Side-chain replacements in a nanobody directed at a DUF503 domain-containing protein

The target is a DUF503 domain-containing protein, represented by this sequence: MTIGFCLLELYLPESGSLKGKRSILEGLTKRVRNKFNISISELSDNDLWQKAVLGVAIVCNDSRHANQVLSKVVDLVQKDHRVHLVDYSLEMI

The starting binder is a nanobody, numbered sequentially along its chain: QVQLVESGGGLVQAGGSLRLSCAASRRGGKLLSAAWFRQAPGKEREFVAKIHFETDTETYGDSVKGRFTISRDNAEYLVYLQMDSLKPEDTAVYYCAALFREYRGGRRIYSYYWGQGTQVTVSS

Co-folded model of the target and the binder:
């Protein structure tokens, strides 16, 4: 059994409010959930409207599959022009 | 405190090409990503293209996909926009923007800078 975990640190330069930030992130996280069998949630503090941290997790029996899925999630996140990837990490547990 | 300077704008006939450049005038950190936006008179600013420097992931707006190419030169903090098959609706002021990671007192800070813009005019 493998747990894959991905942290995504994002910058949202076009966000002008916490409401705007939530709208961008809700759309993004919905798209990720719709395409992949994963758990995703914002882990960042609500006070920073131009920054976000997303956590993504997958449970499966193959660490190669987990890594491939999480890498595709990173790719999908990068395709959203309203977010900029600041840093990310992938970890197999 | 970092200024981005666009260049390469001008007048071109429909079907022609232009190459825009964006250079940082001062540097004090690591360039993480860069983007091009454009704004035509009376319209809202429109996303054109983005590049992430570590992964080389490129993203394009639907209206320019297949015609425009974003690229970069790491050694010179230069970002380019190659614009081919230009149309009159591509007429706009083009702005570059860039995300830098900087350190201040041992802390990471992230700063997003905008250029002043360069005019691109495509005549029919």
């Amino acid at each position: 059994m493998t747990i894959g975990f991905c942290l995504l640190e994002l910058y949202l330069p076009e966000s002008g409010s916490l409401k705007g930030k939530r709208s961008i992130l809700e759309g993004l996280t919905k798209r990720v959930r719709n395409k992949f069998n994963i758990s995703i949630s914002e882990l960042s503090d609500n006070d920073l409207w131009q920054k976000a941290v997303l956590g993504v997790a997958i449970v499966c029996n193959d660490s190669r599959h987990a890594n491939q899925v999480l890498s595709k999630v990173v790719d999908l996140v990068q395709k959203d022009h309203r977010v900029h990837l600041v840093d990310y990490s992938l970890e197999m547990i | 405190q970092v200024q981005l300077v666009e260049s390469g704008g001008g007048l071109v006939q429909a079907g022609g090409s232009l190459r825009l450049s964006c250079a940082a005038s001062r540097r004090g950190g690591k360039l993480l990503s860069a983007a091009w936006f454009r704004q035509a008179p009376g319209k809202e600013r429109e996303f054109v293209a983005k590049i992430h420097f570590e992964t080389d992931t490129e993203t394009y707006g639907d209206s320019v996909k297949g015609r425009f190419t974003i690229s970069r030169d790491n050694a010179e903090y230069l970002v380019y926009l190659q614009m081919d098959s230009l149309k009159p609706e591509d007429t706009a002021v083009y702005y570059c923007a860039a995300l830098f990671r900087e350190y201040r007192g041992g802390r990471r800070i992230y700063s997003y800078y905008w250029g002043q813009g360069t005019q691109v005019t495509v005549s029919s």

All structures and outcomes described here are computed, and none has been tested by experiment.

The first mutant carries T57F in the binder's CDR2, where the threonine rests against the target's Q78 and hydrogen-bonds to it. The replacement is predicted to render the binder far stickier toward the target, and the mutant becomes the incumbent. The phenylalanine gives up the hydrogen bond but lies across D75, Q78 and K79 of a target helix, while the binder's Y110 gains a hydrogen bond to the target's E9. Although these helix residues are polar, their carbon stems probably offer a shelf that a broad ring can cover.

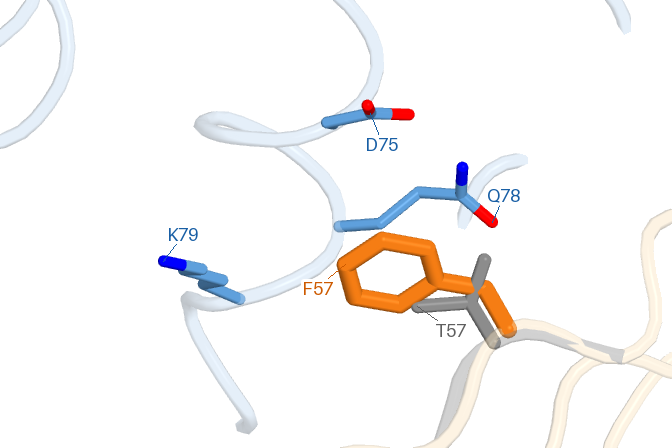
T57F beside target residues D75, Q78 and K79, with the old side chain in gray, the new one in orange and the target's residues in blue. The close-ups each come from a single predicted structure, whose polar contacts are dashed; the discussion ignores those that don't recur across predictions.

F57A reduces that ring, which spans the target's D75, Q78 and K79, to a methyl group. The change is strongly unfavorable for predicted binding, and F57 stays. Alanine only grazes Q78. Contacts gained elsewhere, including a salt bridge from the binder's R108 to the target's D87, do not appear to make up for the uncovered helix surface.

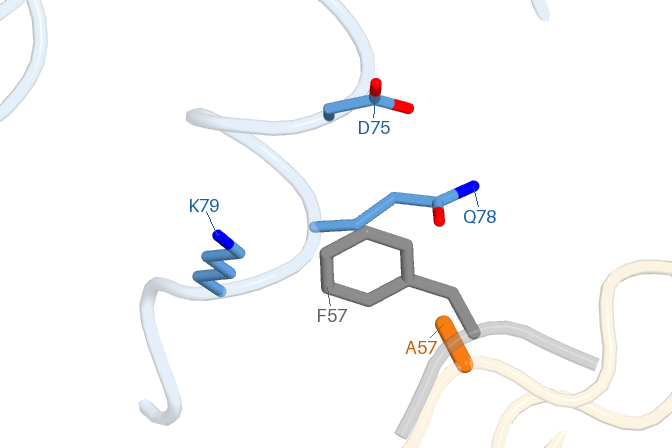
F57A with target residues D75, Q78 and K79.

In CDR3, Y110K replaces a tyrosine that hydrogen-bonds to the target's E9 and leans on its Y11 and V86. The mutation severely compromises predicted affinity and is discarded. No reliable pose emerges, so the lysine's contacts are unknown. It might in principle pair with E9, but a flexible, charged chain is probably a poor substitute for a ring on this partly nonpolar strand surface.

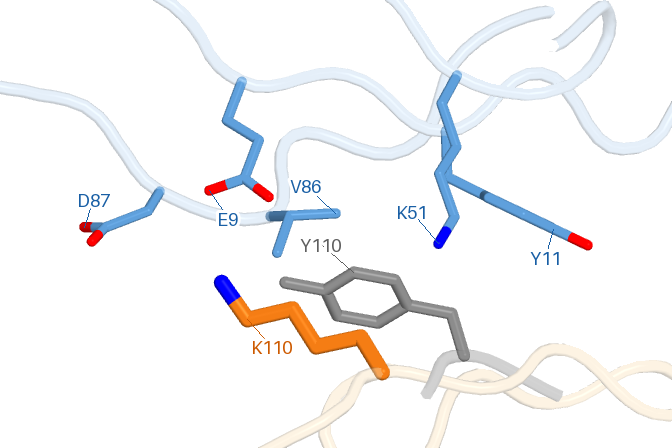
Y110K with target residues E9, Y11, K51, V86 and D87.

F57H puts a smaller, more polar ring in place of the phenylalanine covering the target's D75, Q78 and K79. It leaves the modelled binder less sticky, and the incumbent stands. Histidine still meets Q78 and K79 but loses D75, which suggests that the size and nonpolar character of the ring both matter.

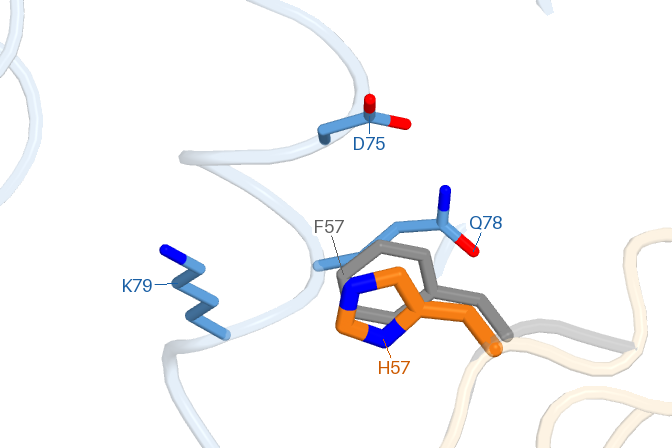
F57H with target residues D75, Q78 and K79.

T55I alters a CDR2 threonine that hydrogen-bonds to the target's Q78. The replacement is computed to be highly unfavorable for binding and is not kept. The mutant cannot be placed on the target with confidence. Isoleucine retains the branched shape of threonine but is larger and has no hydroxyl, so a lost hydrogen bond, crowding or both could be responsible.

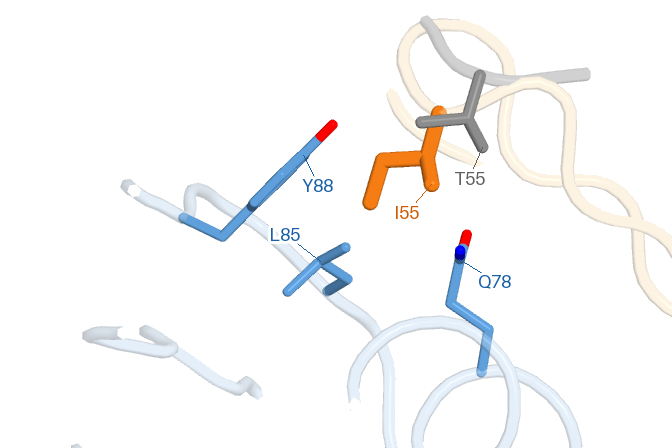
T55I laid onto the earlier design's pose, with target residues Q78, L85 and Y88.

L99W enlarges a CDR3 leucine that sits against the target's Y11 and H84. The mutation sharply lowers expected affinity, and L99 is retained. Again the binding arrangement is uncertain. A plausible reading is that leucine already fills the available space, and that a rigid indole cannot enter without pushing the two proteins apart.

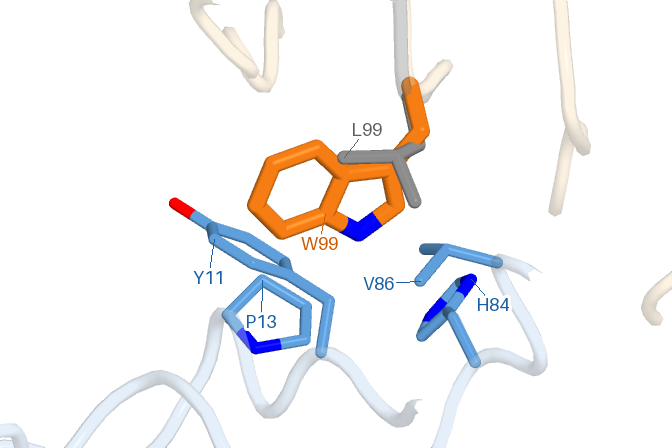
L99W laid onto the earlier design's pose, with target residues Y11, P13, H84 and V86.

Y112L exchanges a CDR3 tyrosine, in contact with the target's P13 and H84, for an aliphatic side chain. The binder is predicted to become less sticky, so the tyrosine stays. Leucine reaches only P13. Despite some new contacts in CDR2, the binder also loses the hydrogen bonds from its S33 to the target's H84 and from its T59 to the backbone of Q78, along with the contact of its F37 with E14. The tyrosine may therefore help to set the position of the wider interface.

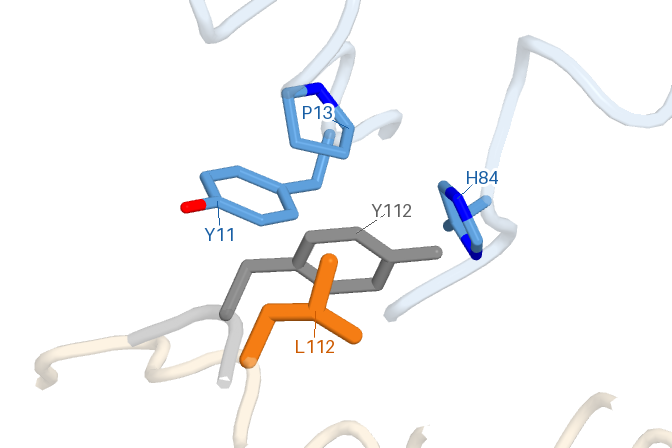
Y112L with target residues Y11, P13 and H84.

H52N shortens a CDR2 histidine that touches the target's L85 and hydrogen-bonds to its backbone. The replacement is favorable for predicted binding, and this mutant, T57F+H52N, becomes the incumbent. Asparagine keeps the backbone hydrogen bond without pressing on L85. Elsewhere, the binder's T55 settles against the target's Q78 and its R108 pairs with D87, while its K50 loses a hydrogen bond to the Q78 backbone. A compact amide probably satisfies the target strand while leaving its neighbors more room.

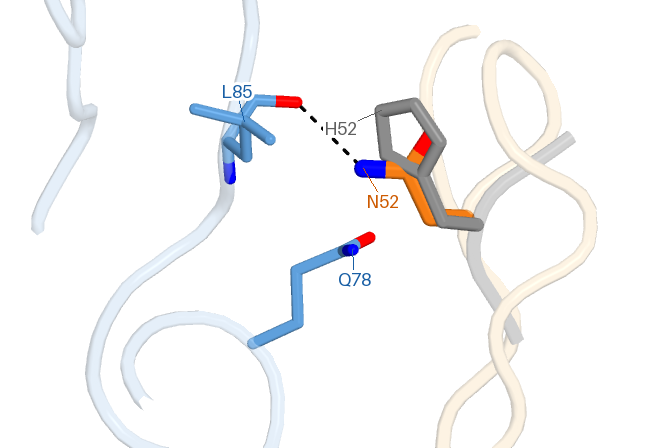
H52N with target residues Q78 and L85.

F57R introduces a long, positive side chain where the ring lies over the target's D75, Q78 and K79. The mutation greatly compromises computed affinity and is rejected. The prediction does not settle on a dependable complex, so no contacts can be assigned to the arginine. Loss of the nonpolar ring and the nearby positive charge of K79 are possible causes.

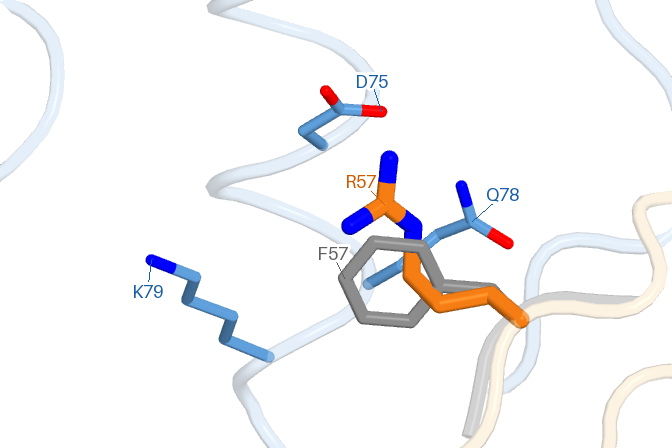
F57R laid onto the earlier design's pose, with target residues D75, Q78 and K79.

In CDR1, S33D places a carboxylate where serine hydrogen-bonds to the target's H84. The modelled binder is about as sticky as before, and the incumbent keeps its serine. Aspartate preserves the hydrogen bond and fits more closely against H84. However, the binder's K50 leaves H84 and trades the target's D80 backbone for that of H81, and its R108 loses the salt bridge to D87. The gains and losses may simply cancel.

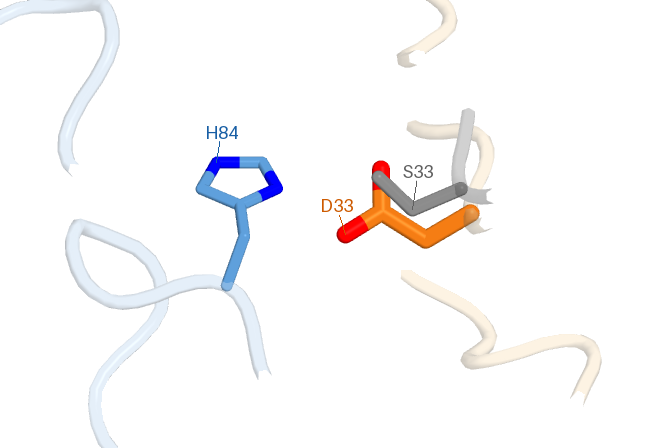
S33D with target residue H84.

E54I replaces a CDR2 glutamate that has no stable contact with the target. It is expected to be favorable for binding, and the incumbent becomes T57F+H52N+E54I. Isoleucine rests on the target's V86, extending the nonpolar cover already supplied by the binder's L32 and Y110. This added burial is the likely benefit, perhaps helped by the removal of a negative charge near the target's D87. The gain comes even though the binder's R108 no longer pairs with D87.

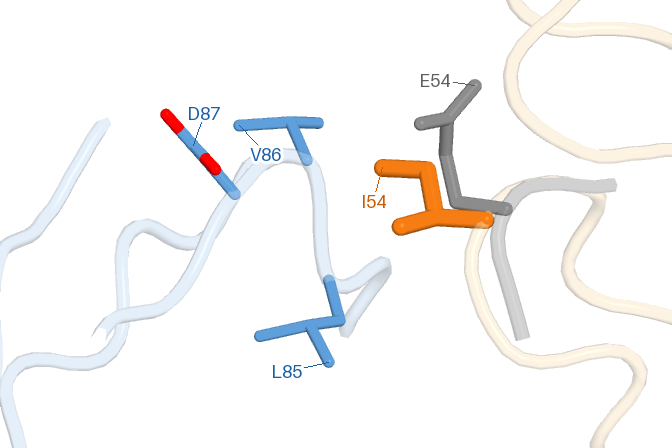
E54I with target residues L85, V86 and D87.

F57R is next made in this new background, where the phenylalanine still covers the target's D75, Q78 and K79. The mutation cuts predicted affinity steeply, and F57 remains. This time the contacts can be read: arginine lies along D75 and Q78 and forms a salt bridge with D75, but does not engage K79. An ion pair that must compete with water is apparently worth much less here than the ring it displaces.

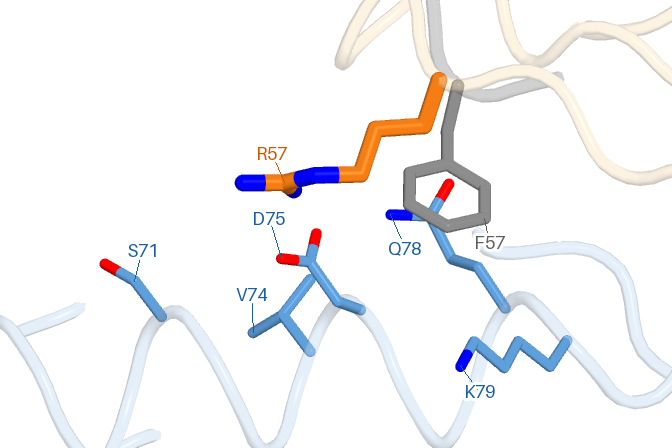
F57R with target residues S71, V74, D75, Q78 and K79.

T59P changes a CDR2 threonine that hydrogen-bonds to the backbone of the target's Q78 and touches K79. The replacement renders the binder less sticky in the prediction and is dropped. Proline makes only glancing contact with Q78 and K79, and the binder's K50 loses its contact with the target's H84. Proline has neither a hydroxyl nor a backbone NH to donate, which probably explains the loss, and it may also distort the binder's local backbone.

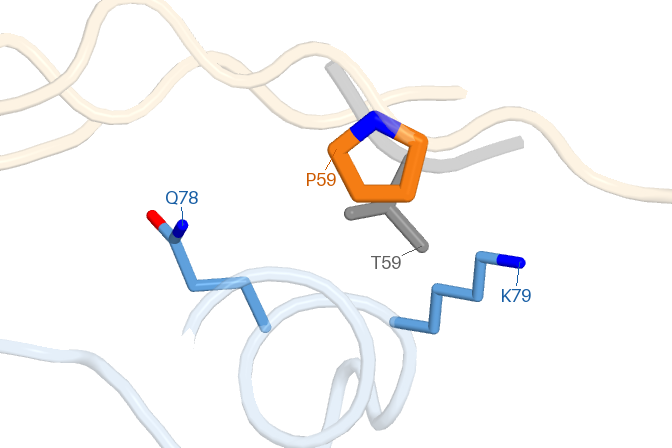
T59P with target residues Q78 and K79.

R108N removes a CDR3 arginine that, in the present incumbent, forms a salt bridge with the target's E9 while lying near the like charge of its K51. The change is roughly neutral for computed binding and is not carried forward. Asparagine finds no lasting partner, while the binder's R101 gains a hydrogen bond to the backbone of the target's V86. The arginine seems to contribute little overall, perhaps because attraction and repulsion offset each other, or because R101 compensates in its absence.

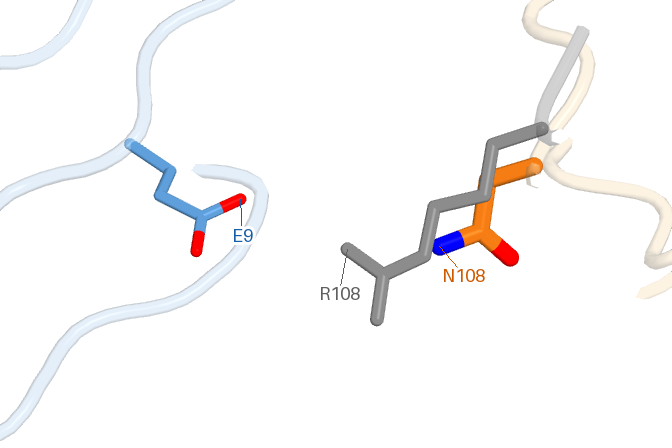
R108N with target residue E9.

N52L substitutes a nonpolar side chain for the asparagine that hydrogen-bonds to the backbone of the target's L85. The mutation compromises predicted affinity, and N52 stays. Leucine touches the target's Q78, H84 and L85 but cannot make the hydrogen bond. The binder's S33 and K50 gain contacts, whereas its L99, R108 and Y110 lose theirs with the target's H84, E9 and V86, respectively. Together with the histidine result, this suggests that the position needs a small polar partner for the backbone more than it needs extra contact area.

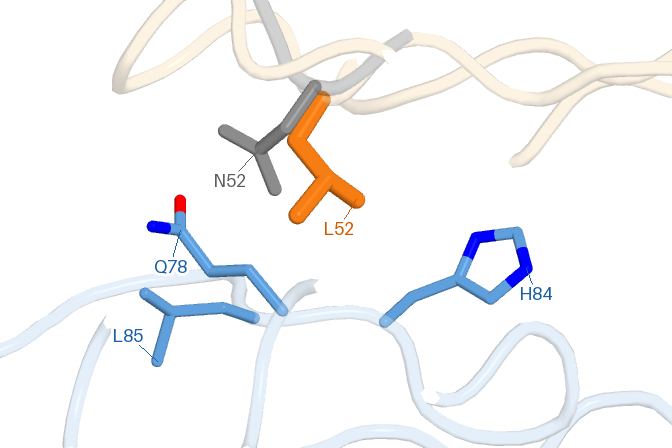
N52L with target residues Q78, H84 and L85.

F57Y adds a hydroxyl to the ring resting on the target's D75, Q78 and K79. The binder is predicted to be no more or less sticky, and the incumbent is unchanged. Tyrosine covers the same residues, and its hydroxyl finds no new partner. The shared six-membered ring thus appears to be the useful feature.

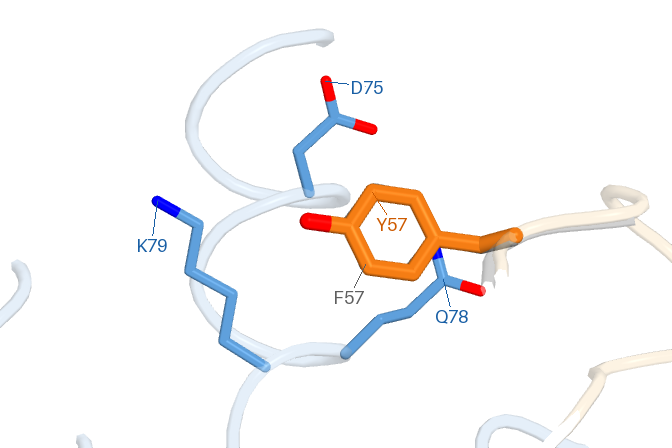
F57Y with target residues D75, Q78 and K79.

E58T replaces a CDR2 glutamate that makes no persistent contact with the target. It is essentially neutral for modelled binding and is not adopted. Threonine also stays clear of the target, although the binder's K50 picks up a hydrogen bond to the target's Q78 backbone and a contact with H81. Unlike E54I, this removal of a negative charge brings no new side chain against the target, which may be why it has so little effect.

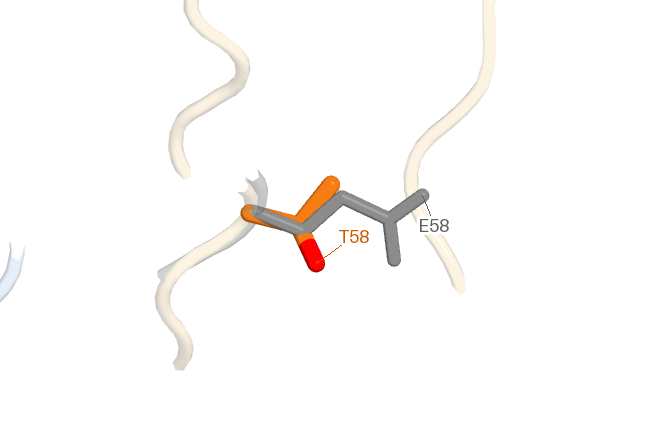
E58T, with no target residue close enough to be drawn.

F57T restores the original threonine in place of the ring spanning the target's D75, Q78 and K79. The reversion reduces expected affinity, and F57 is kept. Threonine recovers its hydrogen bond and contact with Q78 but leaves D75 and K79 uncovered. The advantage of the ring therefore seems to persist after the changes at binder positions 52 and 54.

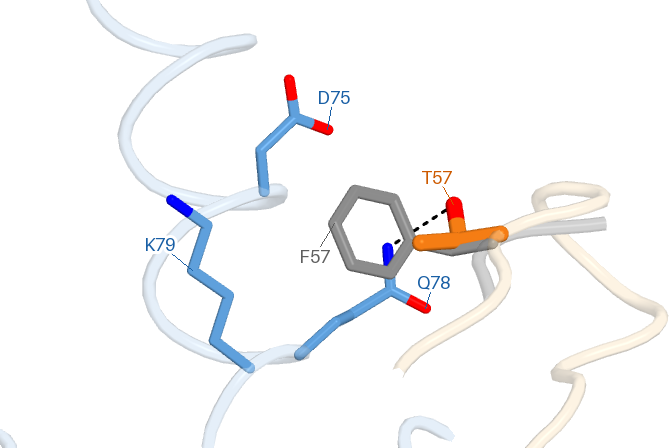
F57T with target residues D75, Q78 and K79.

In CDR1, L32I shifts the branch point of a leucine that lies against the target's V86. The predicted binder is about equally sticky, and L32 is retained. Isoleucine makes the same contact, which suggests that this site accepts either shape of a medium-sized aliphatic side chain.

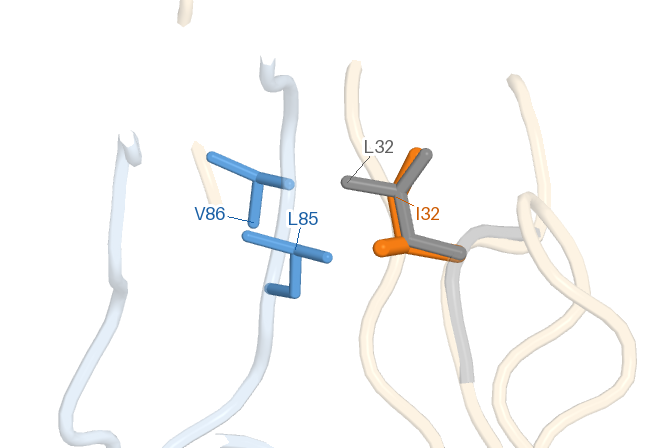
L32I with target residues L85 and V86.

The best design overall is T57F+H52N+E54I, with all three replacements in CDR2. It is predicted to bind far better than the starting nanobody, and its interface is modelled with confidence. Its sequence is: QVQLVESGGGLVQAGGSLRLSCAASRRGGKLLSAAWFRQAPGKEREFVAKINFITDFETYGDSVKGRFTISRDNAEYLVYLQMDSLKPEDTAVYYCAALFREYRGGRRIYSYYWGQGTQVTVSS

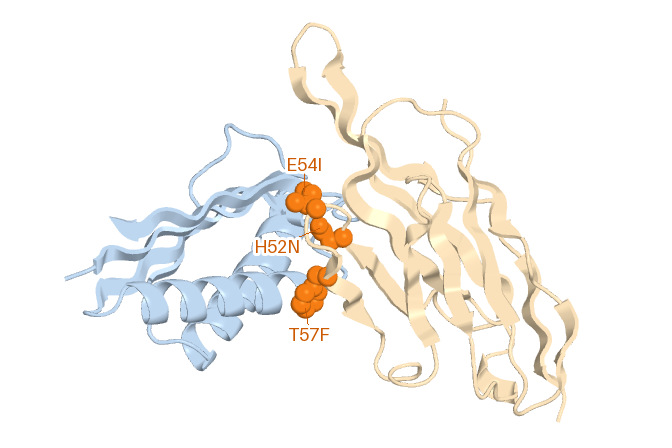
The whole final complex, with the target in pale blue, the binder in pale orange and the side chains that differ from the start as orange spheres.

Taken together, the predictions favor a binder that covers the target's exposed carbon surfaces while keeping its hydrogen bonds to Q78 and the nearby backbone. On the helix bearing D75, Q78 and K79, they favor phenylalanine or tyrosine at binder position 57, flanked by threonines at 55 and 59 that bond to the side chain and backbone of Q78. On the adjoining strand, they favor a compact asparagine at binder position 52 for the backbone of the target's L85, and aliphatic side chains at 54 and 32 for its V86. The target's Y11, P13 and H84 are best served, among the residues tried, by leucine at binder position 99 and tyrosines at 110 and 112, with either serine or aspartate at 33 bonding to H84. The binder's K50 also bonds to the target backbone at D80 and V83, although it was never replaced and its importance is untested.

The predictions disfavor shrinking the ring at binder position 57 or exchanging it for a charge, even one that forms a salt bridge. They also argue against lysine at 110, leucine at 112, tryptophan at 99, and side chains that give up the hydrogen bonds at 52, 55 or 59. The charges at binder positions 58 and 108 appear dispensable, so on this target close nonpolar cover and well-placed hydrogen bonds are expected to matter more than ion pairs.